Engineer: The target is a DUF4362 domain-containing protein from Bacillales.

Target sequence: MKKFVTYISVALLVLTLTACNKSNGKESTPATDNPKKPYRSEEAITNGDVVNLQGKISNLDKFERFVANVESGKKDKIRITMYTDEGDPIFRNLDYNGEKIQYTYDNSQDAFAGSDKGKQSTTCSKIEKKDIDKGVEYRLSGCSSEVGNTFYFRVEK

Starting nanobody, numbered sequentially along the chain: QVQLQQSGGGLVQAGGSLRLSCAASGRISDGYSMGWFRQAPGKEREFVGGIFWPTGFTTYADSVRGRFTISRDDAKATVYLQMNSLKPEDTAVYYCATSRGYFATLSVGSVSIWGQGTQVTVSS

Predicted structure:
Amino acid sequence: MKKFVTYISVALLVLTLTACNKSNGKESTPATDNPKKPYRSEEAITNGDVVNLQGKISNLDKFERFVANVESGKKDKIRITMYTDEGDPIFRNLDYNGEKIQYTYDNSQDAFAGSDKGKQSTTCSKIEKKDIDKGVEYRLSGCSSEVGNTFYFRVEK
Amino acid sequence: QVQLQQSGGGLVQAGGSLRLSCAASGRISDGYSMGWFRQAPGKEREFVGGIFWPTGFTTYADSVRGRFTISRDDAKATVYLQMNSLKPEDTAVYYCATSRGYFATLSVGSVSIWGQGTQVTVSS
Repeated sequence: MKKFVTYISVALLVLTLTACNKSNGKESTPATDNPKKPYRSEEAITNGDVVNLQGKISNLDKFERFVANVESGKKDKIRITMYTDEGDPIFRNLDYNGEKIQYTYDNSQDAFAGSDKGKQSTTCSKIEKKDIDKGVEYRLSGCSSEVGNTFYFRVEK
Repeated sequence: QVQLQQSGGGLVQAGGSLRLSCAASGRISDGYSMGWFRQAPGKEREFVGGIFWPTGFTTYADSVRGRFTISRDDAKATVYLQMNSLKPEDTAVYYCATSRGYFATLSVGSVSIWGQGTQVTVSS
């Protein structure tokens, strides 16, 4: 039988964020939705997530706002949601506190994720843009751990 | 479901080189890693190295760092293991693997799909 993600819900929460990596899904901050419910892309878009579906990006303005706010030293946070081939969400959360970006890679809802299933976090100093043949790519730099190497965001054209 | 087809391997003298290939039968999605494990006779299967597909970030076991290099061909959905300065201790069956996650320090239990295995034998 395939691994099941116990997972993210959309309700009240006070943070009991476990530091660093492996937070159990019950520590999710903004939401306590029933983990058995699919977190569909339409719902993610409506909730304000930045969503990339095979190159079609919704709520791109929120990503652009986040980048601008980091450059100007203003606090901001966003969630970027992408999907596995099976339709399970992968969350990349960015939380800029005015000095550092806290980045969380969250595959807790991926039914096929392995033993590293859960949330993994790092603190990074910059988000960097570079031109690529088909547009631009953003990466994180100055990160305290290799978790930062799971972040990317591509805007084509 | 993705299937993995391995090629390469064989017999080589110590100090020599070999290149292993592993082609995935389908599209590689976000959150996906590919990598290599090996199993010597009488030993547990151990991680050799891996690559996080979306960003190309690579990691290696200490025993092979500096001698083995992982690369990929994104268009062919293929990962390669270039093995240089081979030692008799590198003799093993090498397995390509996929995982949904980050490959650093992963165990065998994190792998979702295995390749069929290929023998590498390094003679002294």

Analyst: All structures and outcomes here are computed predictions, not measurements.

Engineer: The first round changes the binder's P to A at position 54 and G to D at position 109. What happens?

Analyst: P54, in CDR2, rests against target Y152 and makes a backbone hydrogen bond to target R154; G109, in CDR3, has no stable contact. The variant ranks higher and becomes the incumbent. A54 keeps both contacts, D109 finds no steady partner, and binder D30 gains a salt bridge to R154. That bridge may help, but neither replacement can be credited alone.

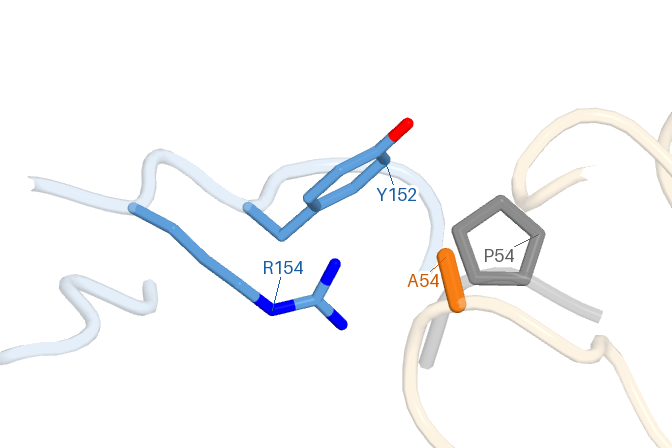
P to A at position 54, with the old side chain gray, the new one orange, and target Y152 and R154 blue. In every panel, a dashed line is a polar contact in that particular model; the description keeps to bonds found in a majority of the models.

Engineer: What about R to W at position 100 and G to K at position 101?

Analyst: In CDR3, R100 forms salt bridges with target E86 and D110 and lies against T84 and F112, while G101 grazes target D116. This design ranks far lower, with no reliable placement on the target. Tryptophan cannot supply the charge those two acids pair with, a plausible cause.

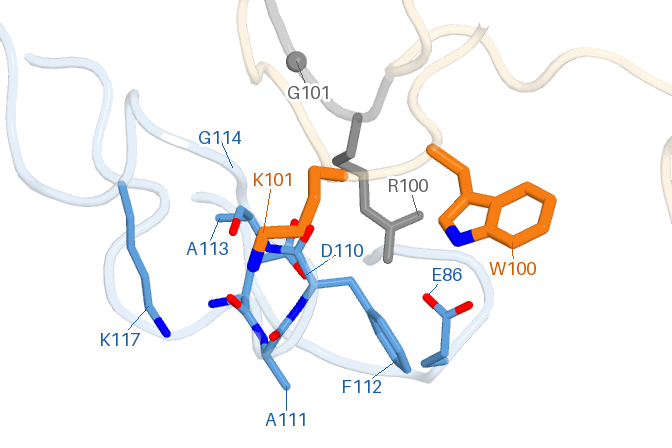
R to W at position 100 and G to K at position 101, overlaid on the earlier pose near target E86, D110 and F112.

Engineer: And D to V at position 30 with F to I at position 57?

Analyst: D30, in CDR1, touches target Y152 and pairs with R154. F57, in CDR2, lies against target E146 and N149. A much weaker binder is expected, and its pose is uncertain. Losing the charge, the flat ring or both could be responsible.

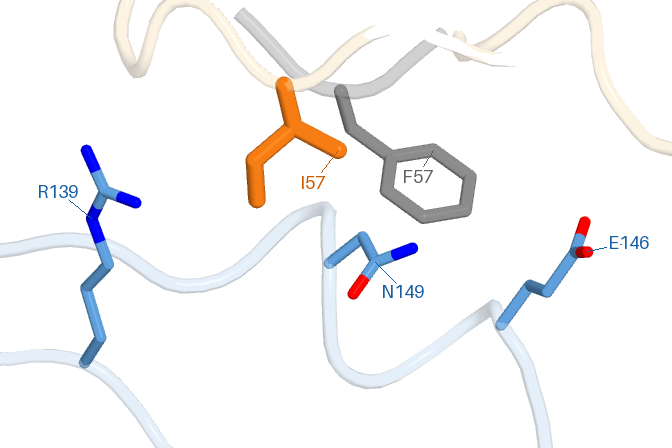
F to I at position 57, with target R139, E146 and N149.

Engineer: How do S to D at position 29 and T to W at position 55 fare?

Analyst: S29 hydrogen-bonds to target D85. T55 sits against target R139 and Y152, with hydrogen bonds to R139 and the N149 backbone. The pair ranks far lower, and no dependable pose emerges. Aspartate may repel D85, and tryptophan may be too large for threonine's place.

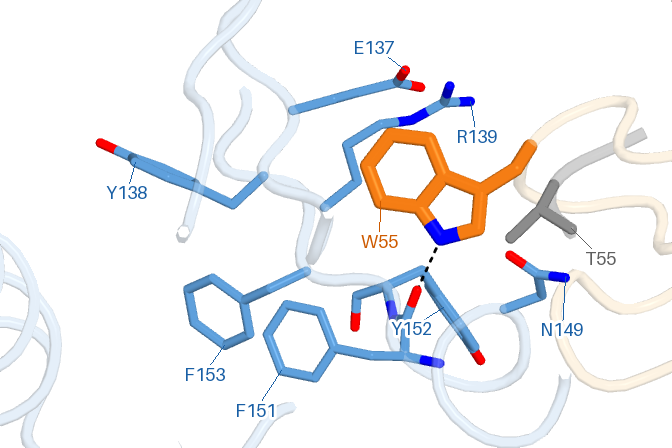
T to W at position 55, with target R139, N149 and Y152.

Engineer: What comes of A to S at position 54 and R to F at position 100?

Analyst: A54 contacts target Y152 and R154, and R100 bridges to target E86 and D110. The result ranks far below the incumbent. In a shifted pose, S54 adds a hydrogen bond to Y152, and F100 settles against target M82, T84 and I90. These gains apparently cannot make up for the lost salt bridges.

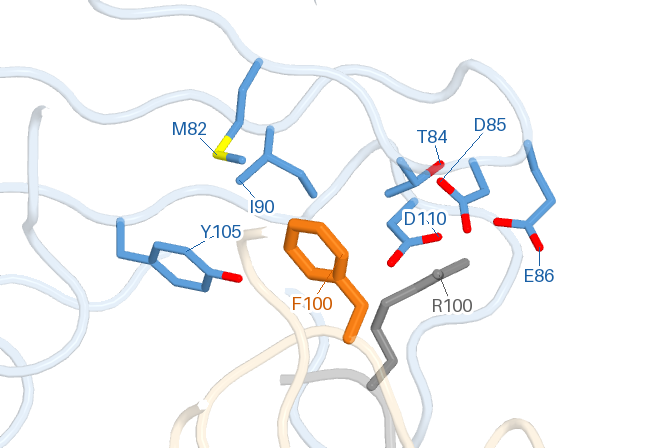
R to F at position 100, with target M82, T84, E86, I90 and D110.

Engineer: What about D to N at position 30 and S to A at position 107?

Analyst: D30 has its contact with target Y152 and its bridge to R154; S107 only brushes target S115. This variant is expected to be a weaker binder. A107 still brushes S115, but N30 scarcely reaches either partner. Asparagine is similar in shape but neutral, which suggests that the charge matters.

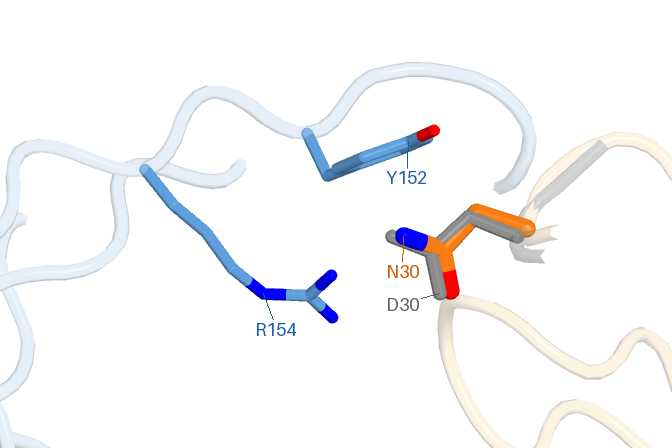
D to N at position 30, with target Y152 and R154.

Engineer: And G to L at position 101 with L to R at position 106?

Analyst: G101 grazes target D116, and L106 has no lasting contact. The design ranks higher, so both replacements carry forward. The pose shifts, with L101 against target Y105, D116 and T150, while R106 has no steady partner. Binder F103 gains a backbone hydrogen bond to D116, R100 reaches target A113, and F52 takes over from T55 in touching target Y152. Leucine plausibly fills space that glycine leaves empty, though its effect is not isolated.

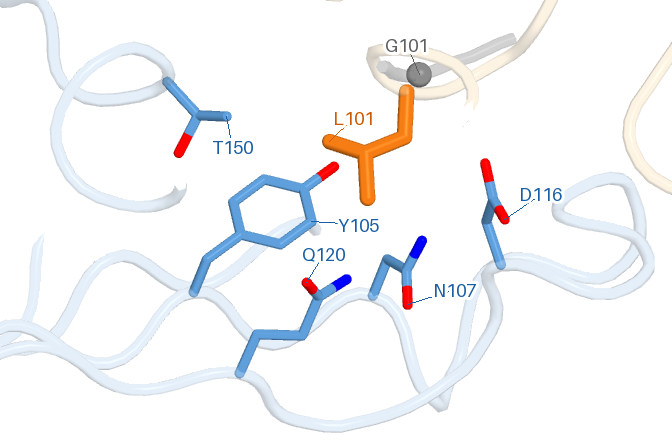
G to L at position 101, with target Y105, D116 and T150.

Engineer: How does that incumbent take F to L at position 52 and R to H at position 100?

Analyst: F52, in CDR2, leans on target T150 and Y152, and R100 still pairs with target E86 and D110. The variant ranks far lower and cannot be placed reliably. Histidine is shorter than arginine and mostly neutral, and leucine lacks the ring, so either could contribute.

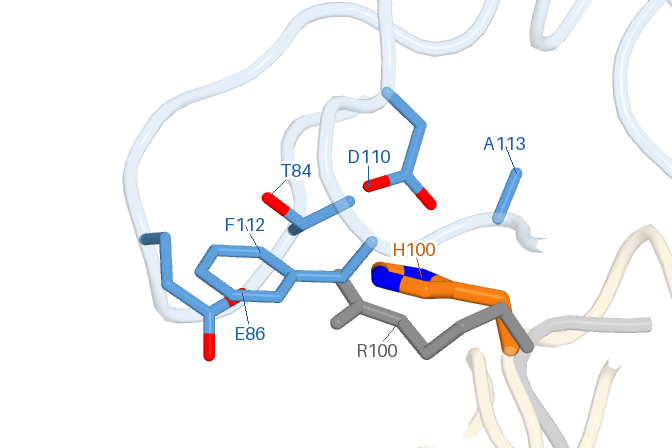
R to H at position 100, overlaid on the earlier pose near target E86, D110 and F112.

Engineer: What follows from F to Q at position 57 and S to L at position 107?

Analyst: F57 covers E146 and N149 on a target helix, and S107 skims target S115. The expectation is a much weaker binder. Q57 hydrogen-bonds to N149, L107 grazes target D116, and binder R106 pairs with E146. However, hydrogen bonds from binder T55 to N149 and binder Y102 to target Q120 disappear. The ring may help seat the surrounding loops.

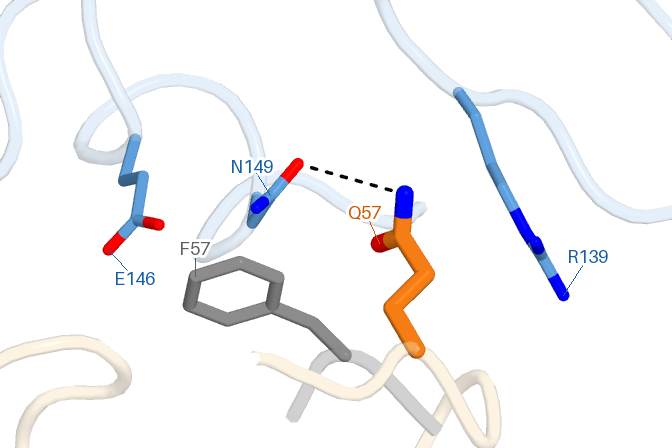
F to Q at position 57, with target R139, E146 and N149.

Engineer: And R to T at position 100 with A to N at position 104?

Analyst: Besides its salt bridges, R100 touches target T84, F112 and A113. A104 makes a backbone hydrogen bond to target D116. This round ranks far lower, without a trustworthy pose. Threonine has neither arginine's reach nor its charge, a likely reason, although N104 may share the blame.

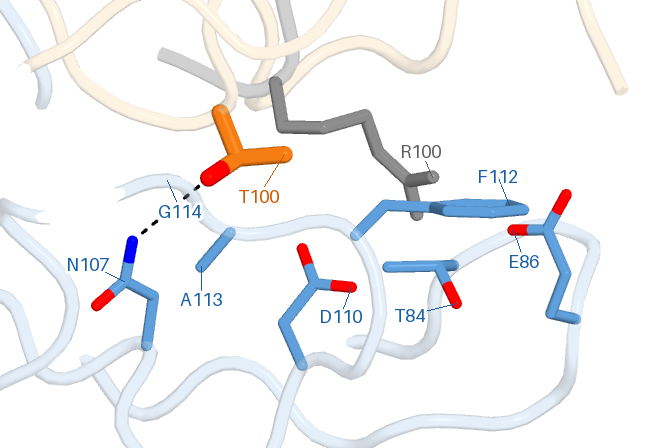
R to T at position 100, with target E86, D110 and F112.

Engineer: What about F to G at position 52 and S to T at position 112?

Analyst: F52 rests on target T150 and Y152; binder S112 just reaches target F112. A far weaker binder is predicted, with its placement unresolved. Removing the whole aromatic side chain probably costs more than the modest change at 112.

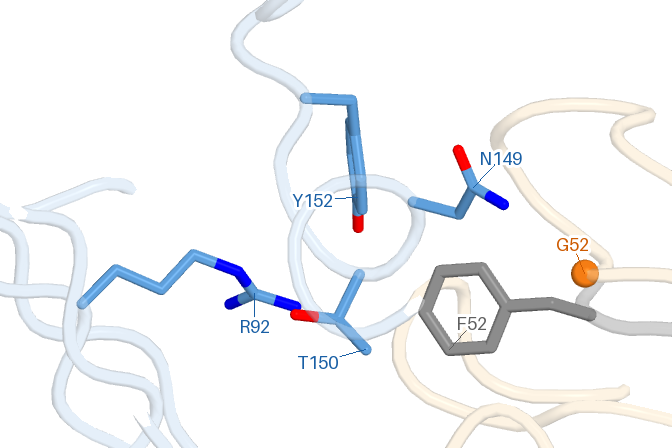
F to G at position 52, with target N149, T150 and Y152.

Engineer: How about F to Y at position 52 and F to E at position 57?

Analyst: F52 meets target T150 and Y152, and F57 meets target E146 and N149. Together the replacements rank far lower and yield no convincing pose. Glutamate may repel E146, and tyrosine's hydroxyl may not fit, but the effects cannot be separated.

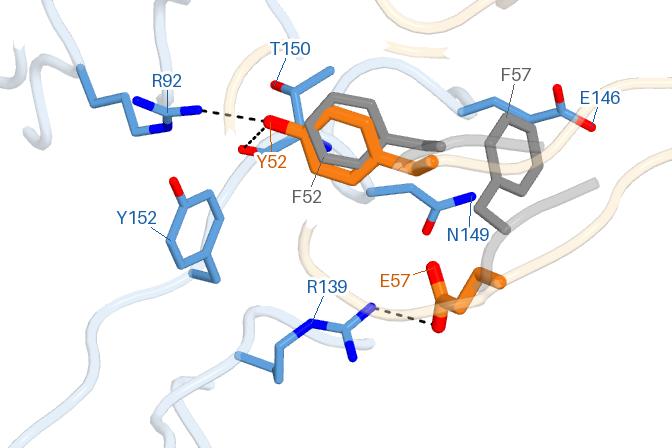
F to Y at position 52 and F to E at position 57, with target E146, N149, T150 and Y152.

Engineer: What do S to Y at position 29 and A to F at position 54 do?

Analyst: S29 hydrogen-bonds to target D85, while A54 contacts target Y152 and R154. The design ranks far lower. Y29 touches target T84 and D85 and bonds to the D85 backbone. F54 still meets Y152, but its backbone bond to R154 is gone, as is binder D30's salt bridge. A bulky ring at 54 may disturb the arrangement around R154.

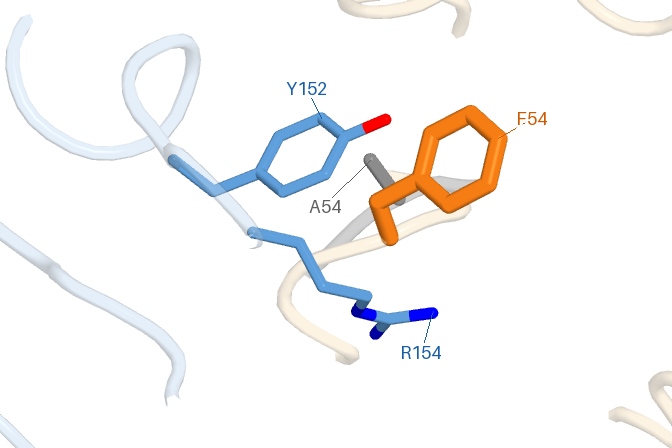
A to F at position 54, with target Y152 and R154.

Engineer: And A to T at position 54 with T to Y at position 55?

Analyst: A54 adjoins target Y152 and R154, and T55 hydrogen-bonds to target R139 and N149. This one is expected to be a much weaker binder. With no reliable pose, the cause is uncertain, but both side chains grow where the loop seems to have little room.

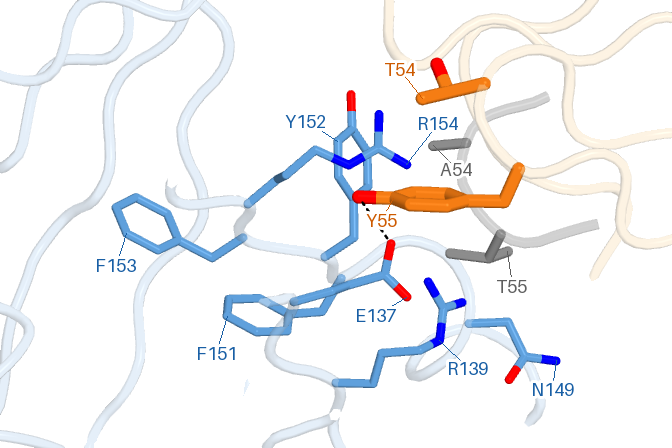
A to T at position 54 and T to Y at position 55, with target R139, N149, Y152 and R154.

Engineer: What about S to R at position 29 and G to Y at position 31?

Analyst: In CDR1, S29 bonds to target D85, and G31 hardly touches target Y152. The variant ranks higher and becomes the incumbent. R29 forms a salt bridge with D85. Y31 lies across target M82, T84 and I90 and hydrogen-bonds to the D85 backbone. Binder T55 regains Y152 as F52 loses it, and R100 leaves T84. Pairing the acid and covering a largely nonpolar patch may both help.

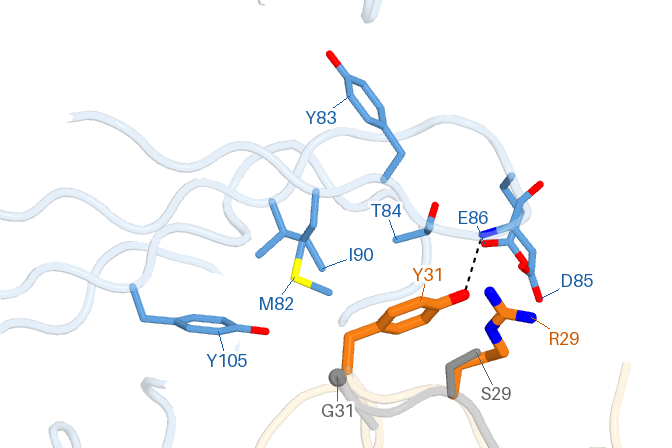
S to R at position 29 and G to Y at position 31, with target M82, T84, D85 and I90.

Engineer: How do T to S at position 59 and A to V at position 104 fare?

Analyst: T59 skims target E146, and A104 sits against target D116 with a backbone hydrogen bond. Against the incumbent, this ranks far lower. S59 hydrogen-bonds to E146, but V104 loses steady contact, and binder F103 and T105 lose hydrogen bonds to target D116 and S115, respectively. Branched valine may push this part of CDR3 away.

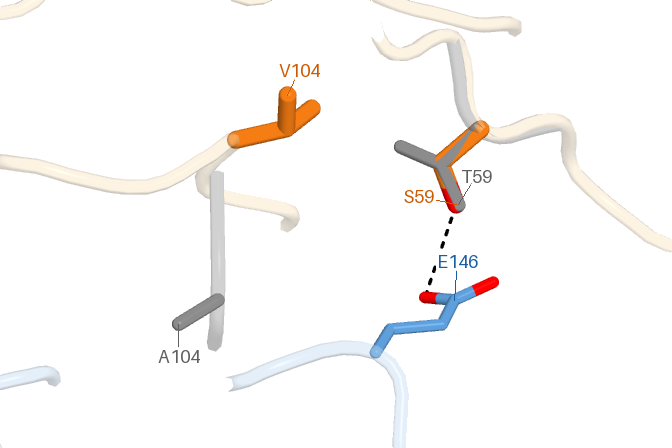
T to S at position 59 and A to V at position 104, with the old binder overlaid on the new pose and target E146 drawn.

Engineer: Which design is best overall?

Analyst: The one from round 15, which ranks far higher than the start and has a confidently predicted interface. It carries R29, Y31, A54, L101, R106 and D109.

Final sequence: QVQLQQSGGGLVQAGGSLRLSCAASGRIRDYYSMGWFRQAPGKEREFVGGIFWATGFTTYADSVRGRFTISRDDAKATVYLQMNSLKPEDTAVYYCATSRLYFATRSVDSVSIWGQGTQVTVSS

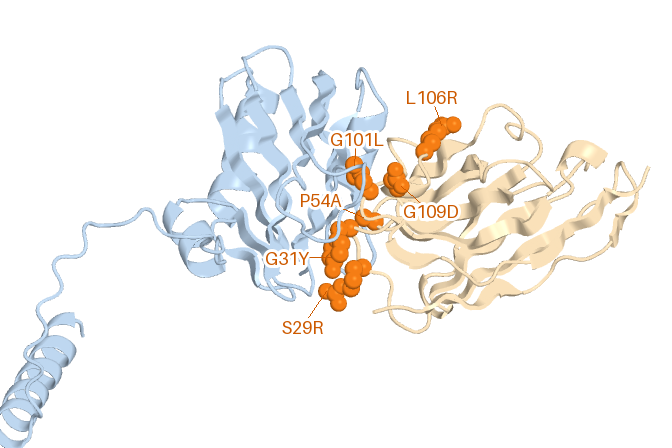
The whole final complex, with the target pale blue, the binder pale orange and side chains that differ from the start as orange spheres.

Engineer: What does this target want from a binder?

Analyst: The predictions favor matched charges: arginine at binder position 100 for target E86 and D110, aspartate at 30 for target R154, and arginine at 29 for target D85. They also favor tyrosine at 31 over target M82, T84 and I90, leucine at 101 against target Y105, and phenylalanines at 52 and 57 along target T150, E146 and N149. Small side chains suit the places where backbone hydrogen bonds form: alanine at binder positions 54 and 104, and threonine at 55.

The predictions argue against neutralizing binder R100 or D30, replacing either phenylalanine, or enlarging 54, 55 or 104. Because the replacements come in pairs, each single-position preference remains an inference.